The target was the LexA repressor from an unclassified Ferrovum, possibly a single domain of the protein.

Target sequence: MKSLFRFYTLAKELESQAPYQDIDSVGKEILYMIGNARQHNQMISVSDILRQQDLASPATLHARLKHLREAGFIEILPGEDNRFKFLKPSQITLDYFNQLTKYLKKSAQIN

Starting binder sequence: VKDETEEEFEDAVVEYAYNQIQLIIAMNGGNEDLDDDYDEIMDLLKEAEEEMKRRKEERRKRQ

Co-folded model of the target and the binder:
Amino acid sequence: MKSLFRFYTLAKELESQAPYQDIDSVGKEILYMIGNARQHNQMISVSDILRQQDLASPATLHARLKHLREAGFIEILPGEDNRFKFLKPSQITLDYFNQLTKYLKKSAQIN
Amino acid sequence: VKDETEEEFEDAVVEYAYNQIQLIIAMNGGNEDLDDDYDEIMDLLKEAEEEMKRRKEERRKRQ
């Protein structure tokens, strides 16, 4: 419990900083999907995300994707085909999770 | 009231930590450092999951 609380404190501090403060829970779930696909060397498209209606309505998912792209958290792969817009995390997103990983390790090491 | 408010905050802390650790794992830490500390990270994820289940069960027993 103490390690989880320490991690929470550090992670919320990082999250409160611009531009990260504008990502809501739906936005984080989208990042989870993109990261998971990347981890498995799989392509993930806008259509794949919009089909996740358990997470939010398609309109909400589309709005969150637009926000993540405009804020620089996700990138559309240089496309040869407009029908399939494949997504990857940007370097800003990777740097954010690298910092979170360091905070997680720090929280575990203290206890 | 104060016990309920404190418990609700602690539930939020545990749930947030669980979700964020899952995100870190999904992003593969975004780097290779995760490999060195993978067992510790997985232990924290397991702790968060068990704590969520325990707290949920205790709330049901009180209600």

All structures and binding effects described here came from computation rather than measurement.

The mutations of isoleucine 24 to valine and leucine 44 to alanine were together predicted to spare affinity for the target. In the binder's first helix, residue 24 kept the target's Leu100 and Thr101 but lost Phe7 and Leu104. In the second helix, residue 44 kept the target's Leu104 but lost Ala108. Both smaller side chains seemed tolerated, but the starting design remained the running best.

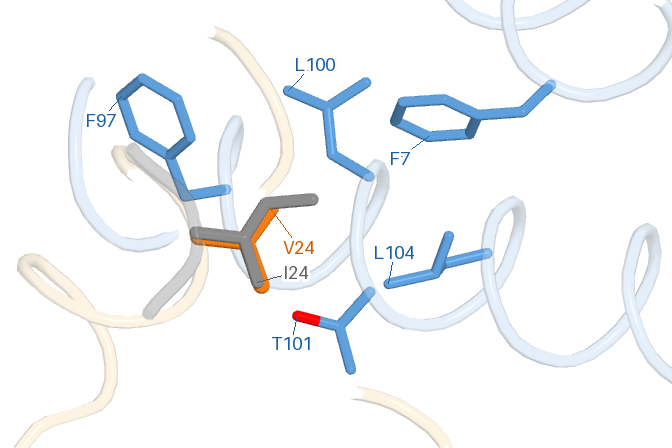
Isoleucine 24 to valine near the target's Phe7, Leu100, Thr101 and Leu104, with the old side chain gray, the new one orange and target residues blue. Here and below, any dashes link polar atoms that lie close in one sampled model; only those that persist from model to model count as bonds in the text.

With leucine 44 changed to isoleucine, the modelled complex seemed just as tightly bound. The isomer lay against the same target residues, Leu104 and Ala108, suggesting that the position of the branch mattered little. The mutation was not kept.

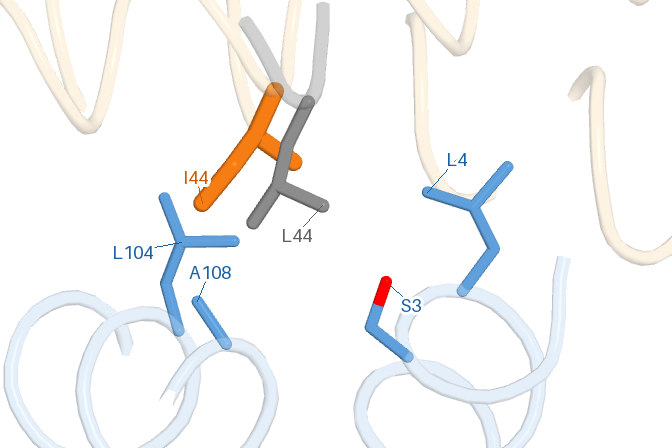
Leucine 44 to isoleucine beside the target's Ser3, Leu4, Leu104 and Ala108.

Relative to the running best, valine 13 to phenylalanine made the predicted interaction weaker. Valine had rested on the target's Phe5 and Tyr8 from the first helix, whereas the variant could not be placed reliably on the target. The ring may have been too bulky for this site, and valine stayed.

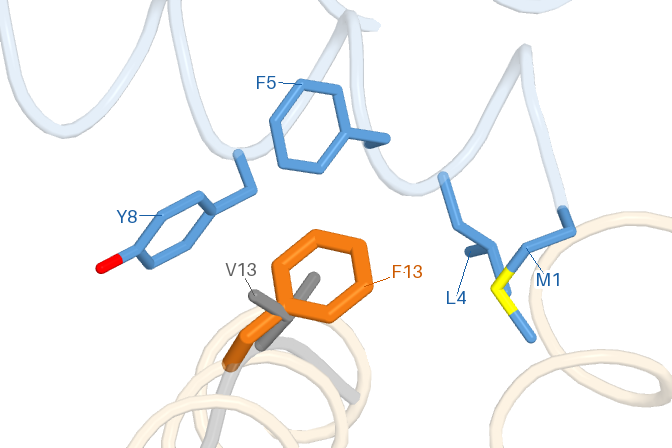
Valine 13 to phenylalanine beside the target's Met1, Leu4, Phe5 and Tyr8.

Versus the running best, the isoleucine 24 to methionine variant was predicted to be the stronger binder. Methionine retained the target's Leu100, Thr101 and Leu104 and exchanged Phe7 for Tyr32, while the binder's Gln20 gained hydrogen bonds to the target's Lys28 and Tyr32. A longer, flexible side chain may have let the helix settle more favorably. This variant became the running best.

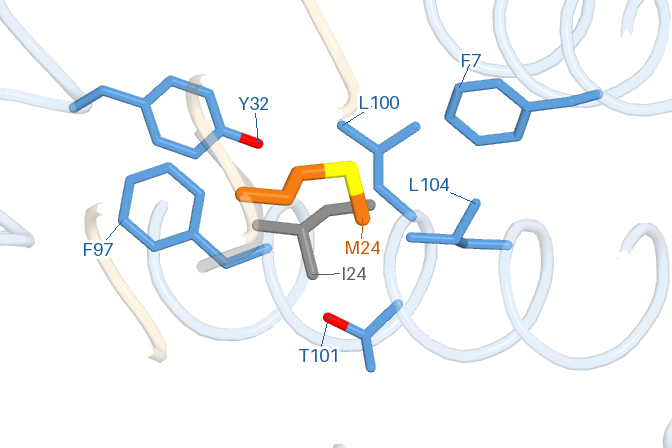
Isoleucine 24 to methionine among the target's Phe7, Tyr32, Leu100, Thr101 and Leu104.

The aspartate 33 to glycine mutation boosted predicted affinity. This loop position lost its backbone hydrogen bond to the target's Lys105 and made no lasting contact in its place, but the binder's Asn28 gained a hydrogen bond to the target's Thr101. Glycine's backbone freedom perhaps allowed that adjustment, and it was carried forward.

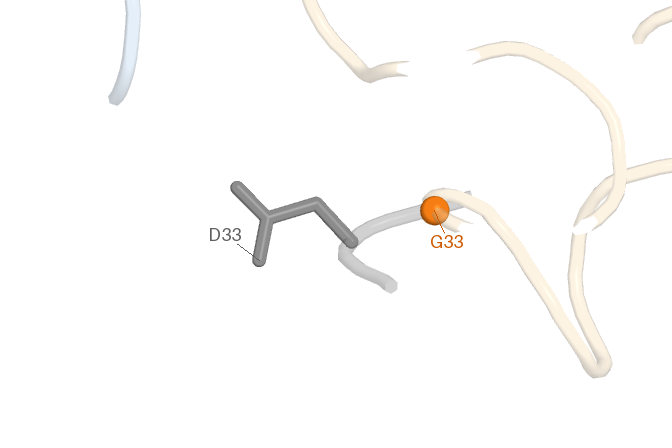
Aspartate 33 to glycine, with the old binder laid onto the new pose.

With methionine 27 changed to isoleucine, the modelled complex seemed far more loosely bound. Late in the first helix, methionine had touched the target's Tyr32, Gly35, Asn36 and Phe97. Isoleucine kept Gly35 and Phe97 and reached Thr93 but left the other two, and the binder's Gln20 lost its bond to the target's Tyr32. The helix appeared to have shifted in this variant, which was discarded.

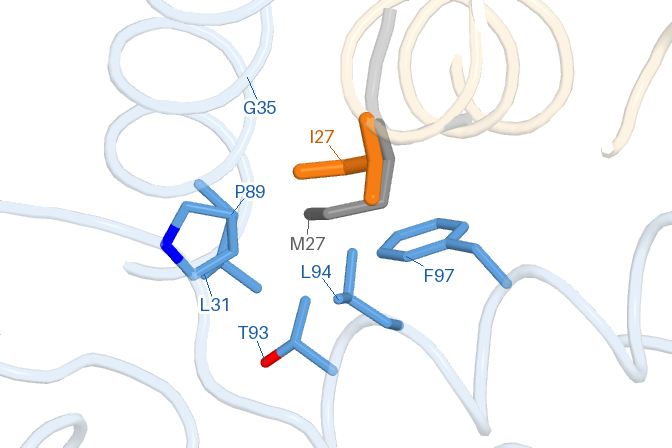
Methionine 27 to isoleucine near the target's Leu31, Gly35, Thr93 and Phe97, with the old binder laid onto the new pose.

Relative to the running best, tyrosine 16 to arginine made the predicted interaction much weaker. From the first helix, tyrosine had covered the target's Tyr8, Ala11 and Lys12 and hydrogen-bonded to Glu15. Arginine formed a salt bridge with Glu15 but packed only against Tyr8 and brought positive charge close to Lys12. Repulsion and lost ring packing probably outweighed the salt bridge, and tyrosine stayed.

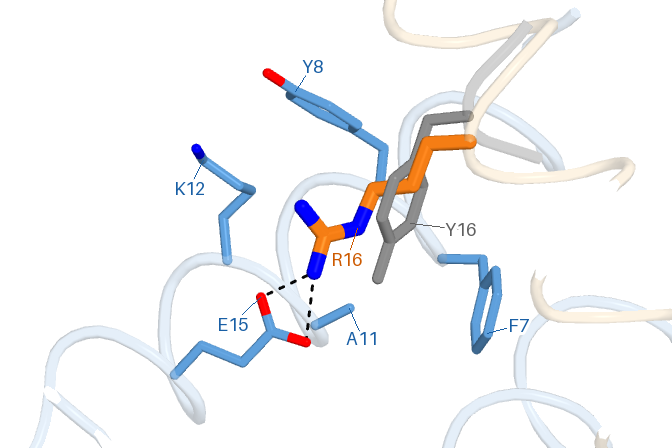
Tyrosine 16 to arginine beside the target's Tyr8, Ala11, Lys12 and Glu15.

Versus the running best, the variant combining asparagine 28 to leucine with glutamate 40 to leucine was predicted to be much the weaker binder. Leu28, at the end of the first helix, could not hydrogen-bond to the target's Thr101 and lay against Phe97 and Asn98 instead. Leu40, in the second helix, kept the target's Ala108 and exchanged Gln109 for Lys105. Either could have contributed, and neither was kept.

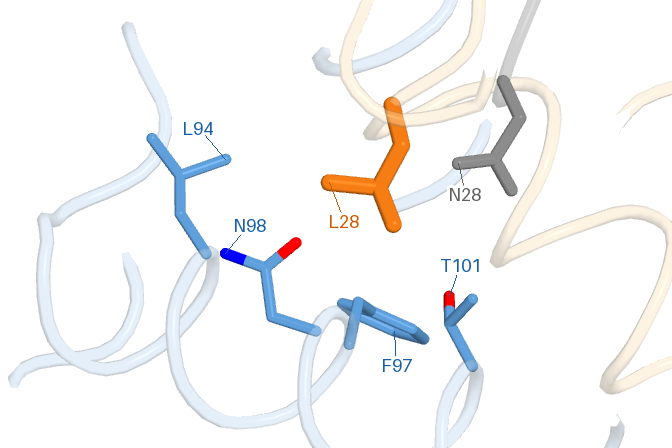
Asparagine 28 to leucine near the target's Phe97, Asn98 and Thr101.

The mutations of isoleucine 21 to leucine and glutamate 40 to phenylalanine together severely compromised predicted affinity. Residue 21, in the first helix, kept the target's Phe7 but lost Leu104, while Phe40 spread over the target's Leu104, Lys105 and Ala108. The binder's Ile41 also lost the target's Leu104, so the ring may have displaced existing packing. The two effects could not be separated, and the pair was dropped.

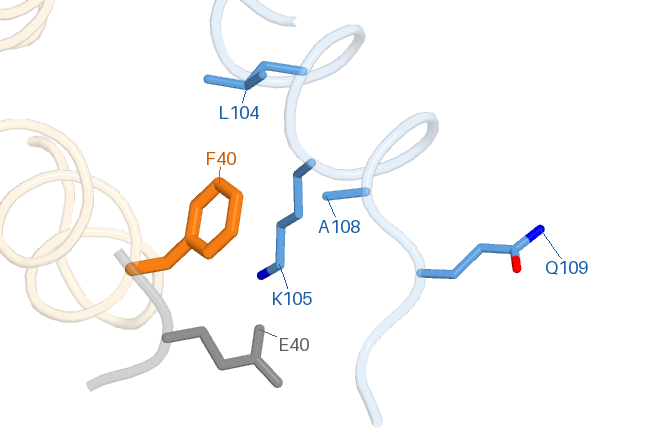
Glutamate 40 to phenylalanine beside the target's Leu104, Lys105, Ala108 and Gln109.

With asparagine 28 changed to aspartate and leucine 44 to phenylalanine, the modelled complex seemed more loosely bound. Asp28 gave up the target's Thr101 for Gln39. Phe44 added the target's Phe7, Leu104 and Ser107 to leucine's contacts with Ser3, Leu4 and Ala108. The lost hydrogen bond or crowding by the ring could each have been responsible, and neither mutation was retained.

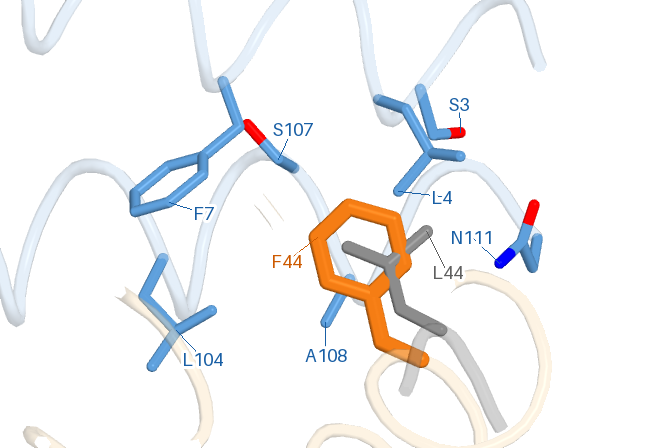
Leucine 44 to phenylalanine among the target's Ser3, Leu4, Phe7, Leu104, Ser107 and Ala108.

Relative to the running best, phenylalanine 9 to tyrosine made the predicted interaction neither stronger nor weaker. Both rings, early in the first helix, lay against the target's Phe5 and Tyr8. The added hydroxyl found no target partner, and phenylalanine stayed.

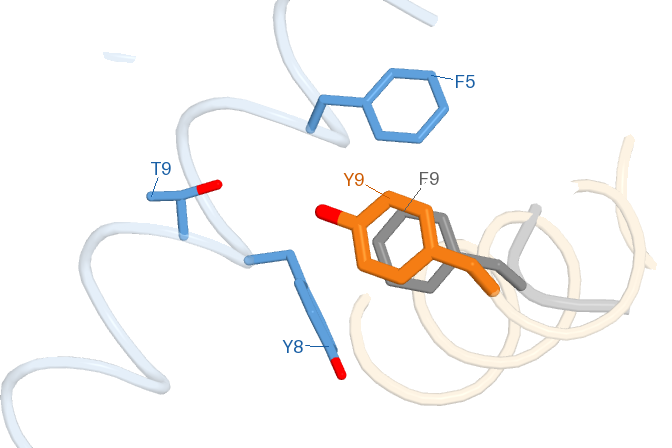
Phenylalanine 9 to tyrosine beside the target's Phe5, Tyr8 and Thr9.

Versus the running best, the leucine 44 to methionine variant was predicted to be an equally good binder. Methionine kept the target's Ser3, Leu4 and Ala108 and also reached Leu104 and Ser107. The wider contact brought no evident benefit, so leucine was retained.

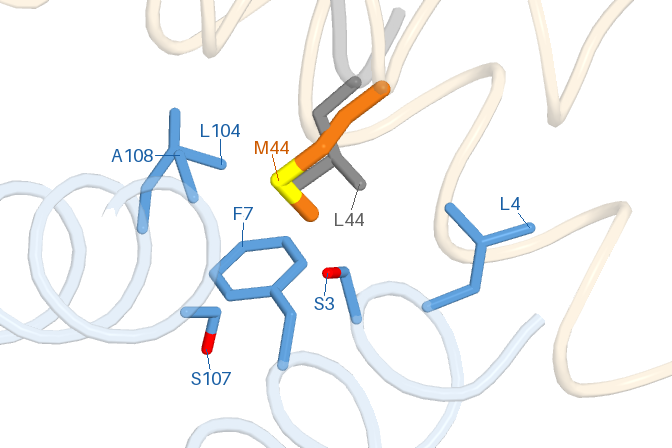
Leucine 44 to methionine among the target's Ser3, Leu4, Leu104, Ser107 and Ala108.

The mutations of methionine 27 to isoleucine and asparagine 31 to glutamate together boosted predicted affinity. This time Ile27 held the target's Tyr32, Asn36 and Phe97, losing only Gly35. Loop residue 31 had no persistent target contact before or after. Since Ile27 alone had fared much worse in the same background, Glu31 evidently made the difference, although its contacts did not show how and it was never tested alone. Both were carried forward.

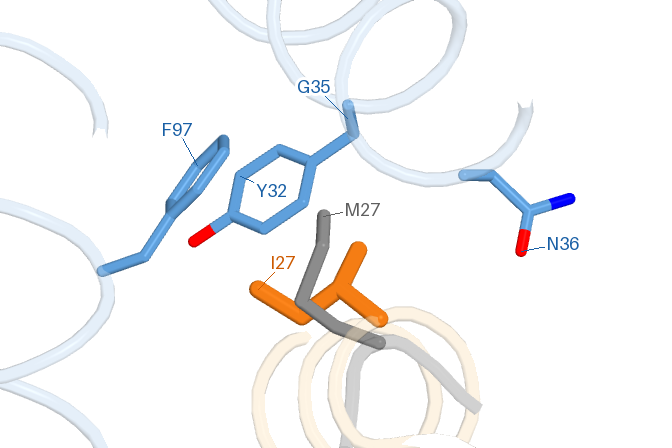
Methionine 27 to isoleucine beside the target's Tyr32, Gly35, Asn36 and Phe97.

With isoleucine 25 changed to valine, the modelled complex seemed just as tightly bound. Neither side chain engaged the target from this position in the first helix, so removing a methyl group presumably mattered little. Isoleucine stayed.

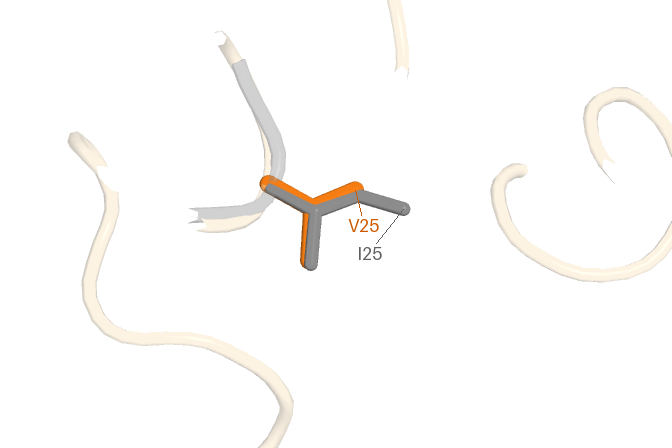
Isoleucine 25 to valine, with no target residue close enough to draw.

Relative to the running best, asparagine 28 to leucine made the predicted interaction weaker. Leucine again left the target's Thr101 for Phe97 and Asn98, and the binder's Gln20 and Ile27 both lost the target's Tyr32. Made alone, the mutation suggested that asparagine's hydrogen bond helped to position the helix. It was rejected.

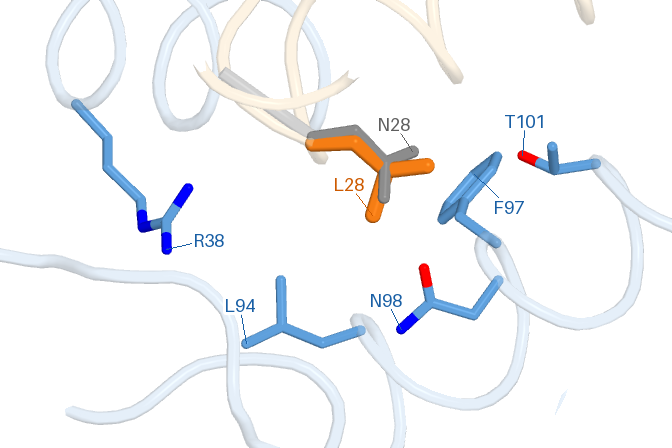
Asparagine 28 to leucine near the target's Phe97, Asn98 and Thr101, with the old binder laid onto the new pose.

Versus the running best, which now carried Ile27 and Glu31, the leucine 44 to methionine variant was again predicted to be an equally good binder. It added the target's Leu104 to existing contacts with Ser3, Leu4, Ser107 and Ala108. The site seemed indifferent among these aliphatic side chains, and leucine remained.

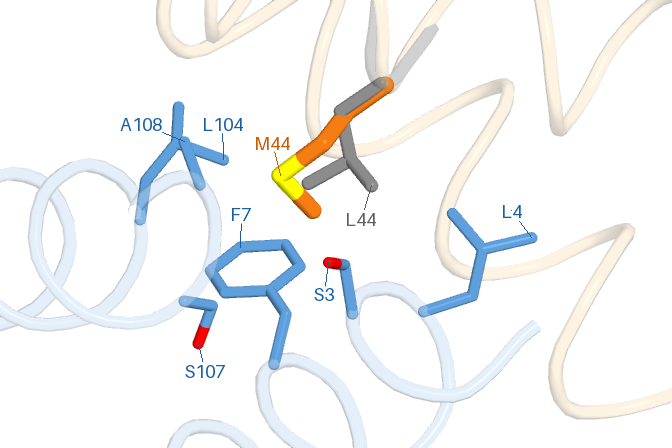
Leucine 44 to methionine beside the target's Ser3, Leu4, Phe7, Leu104, Ser107 and Ala108.

The mutations of asparagine 28 to leucine and aspartate 35 to serine together compromised predicted affinity. Leu28 once more traded the target's Thr101 for Phe97 and Asn98, while loop residue 35 had no stable target contact in either form. The outcome resembled that of Leu28 alone, so serine apparently offered no rescue. Neither was kept.

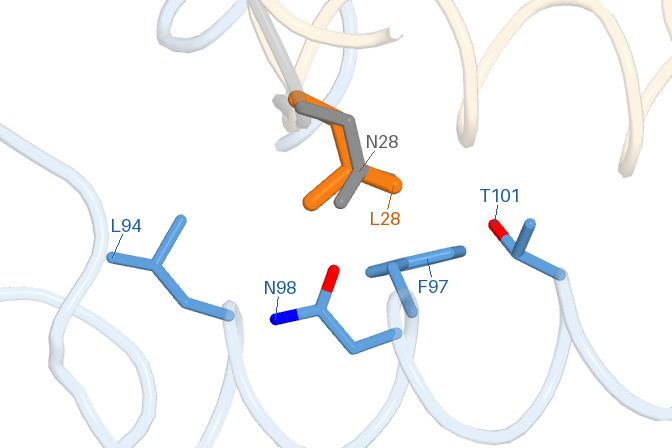
Asparagine 28 to leucine near the target's Leu94, Phe97, Asn98 and Thr101, with the old binder laid onto the new pose.

With glycine 30 changed to proline, the modelled complex seemed more loosely bound. Neither residue made lasting contact with the target, but the binder's Asp37 lost its salt bridge to the target's Lys105, which met the binder's Ile41 instead. Proline may have constrained the loop and shifted the second helix, and glycine stayed.

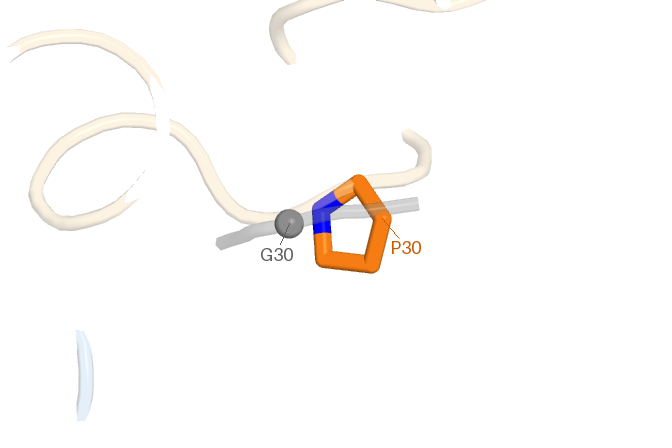
Glycine 30 to proline, with no target residue close enough to draw.

Relative to the running best, aspartate 43 to arginine made the predicted interaction neither stronger nor weaker. This position in the second helix formed no sustained target contact with either residue, which probably explained its tolerance of charge reversal. The mutation was not adopted.

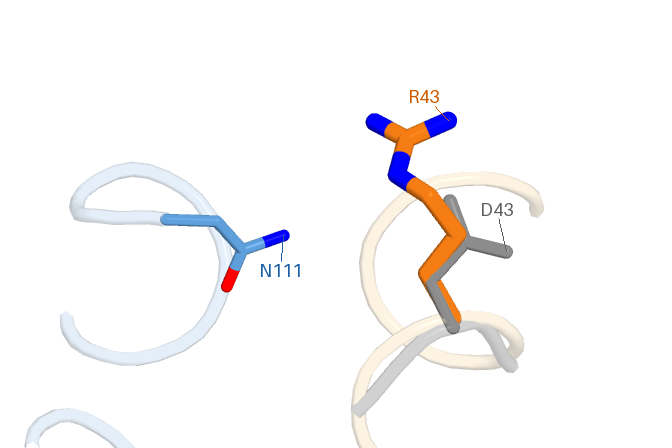
Aspartate 43 to arginine near the target's Asn111.

The best design overall combined isoleucine 24 to methionine, methionine 27 to isoleucine, asparagine 31 to glutamate and aspartate 33 to glycine. It was predicted to bind far better than the starting design, with a confidently modelled interface.

Final binder sequence: VKDETEEEFEDAVVEYAYNQIQLMIAINGGEEGLDDDYDEIMDLLKEAEEEMKRRKEERRKRQ

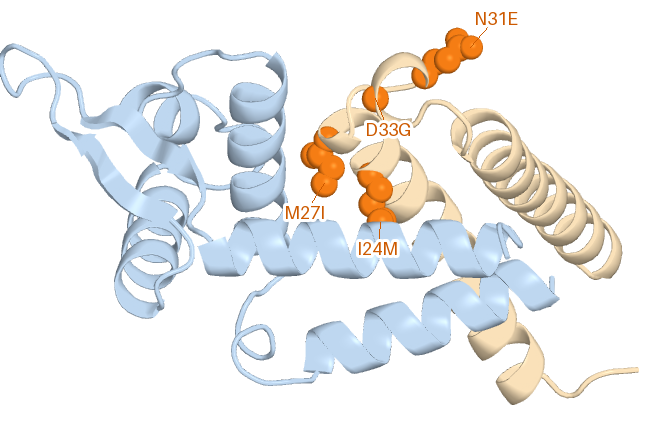
The whole final complex, with the target pale blue, the binder pale orange and side chains that differ from the start as orange spheres.

The predictions favored a first helix with an aromatic residue at 9 and a compact one at 13 against the target's Phe5 and Tyr8, and tyrosine at 16 beside the target's Lys12 and Glu15. Further along, they favored Ile21 and Met24 on the largely nonpolar surface around the target's Phe7, Leu100 and Leu104, with hydrogen bonds from Gln20 to the target's Tyr32 and from Asn28 to its Thr101. Ile27 suited the target's Tyr32 and Phe97 only when accompanied by Glu31, and the loop fared best with glycine at 30 and 33. In the second helix, the best model paired Asp37 with the target's Lys105, and position 44 accepted several aliphatic side chains. The predictions disfavored a bulky ring at 13, arginine at 16, leucine at 28 and proline at 30. Variants with Asp28, Leu21, Phe44 or a hydrophobic residue at 40 also fared worse, though these were tested only in pairs.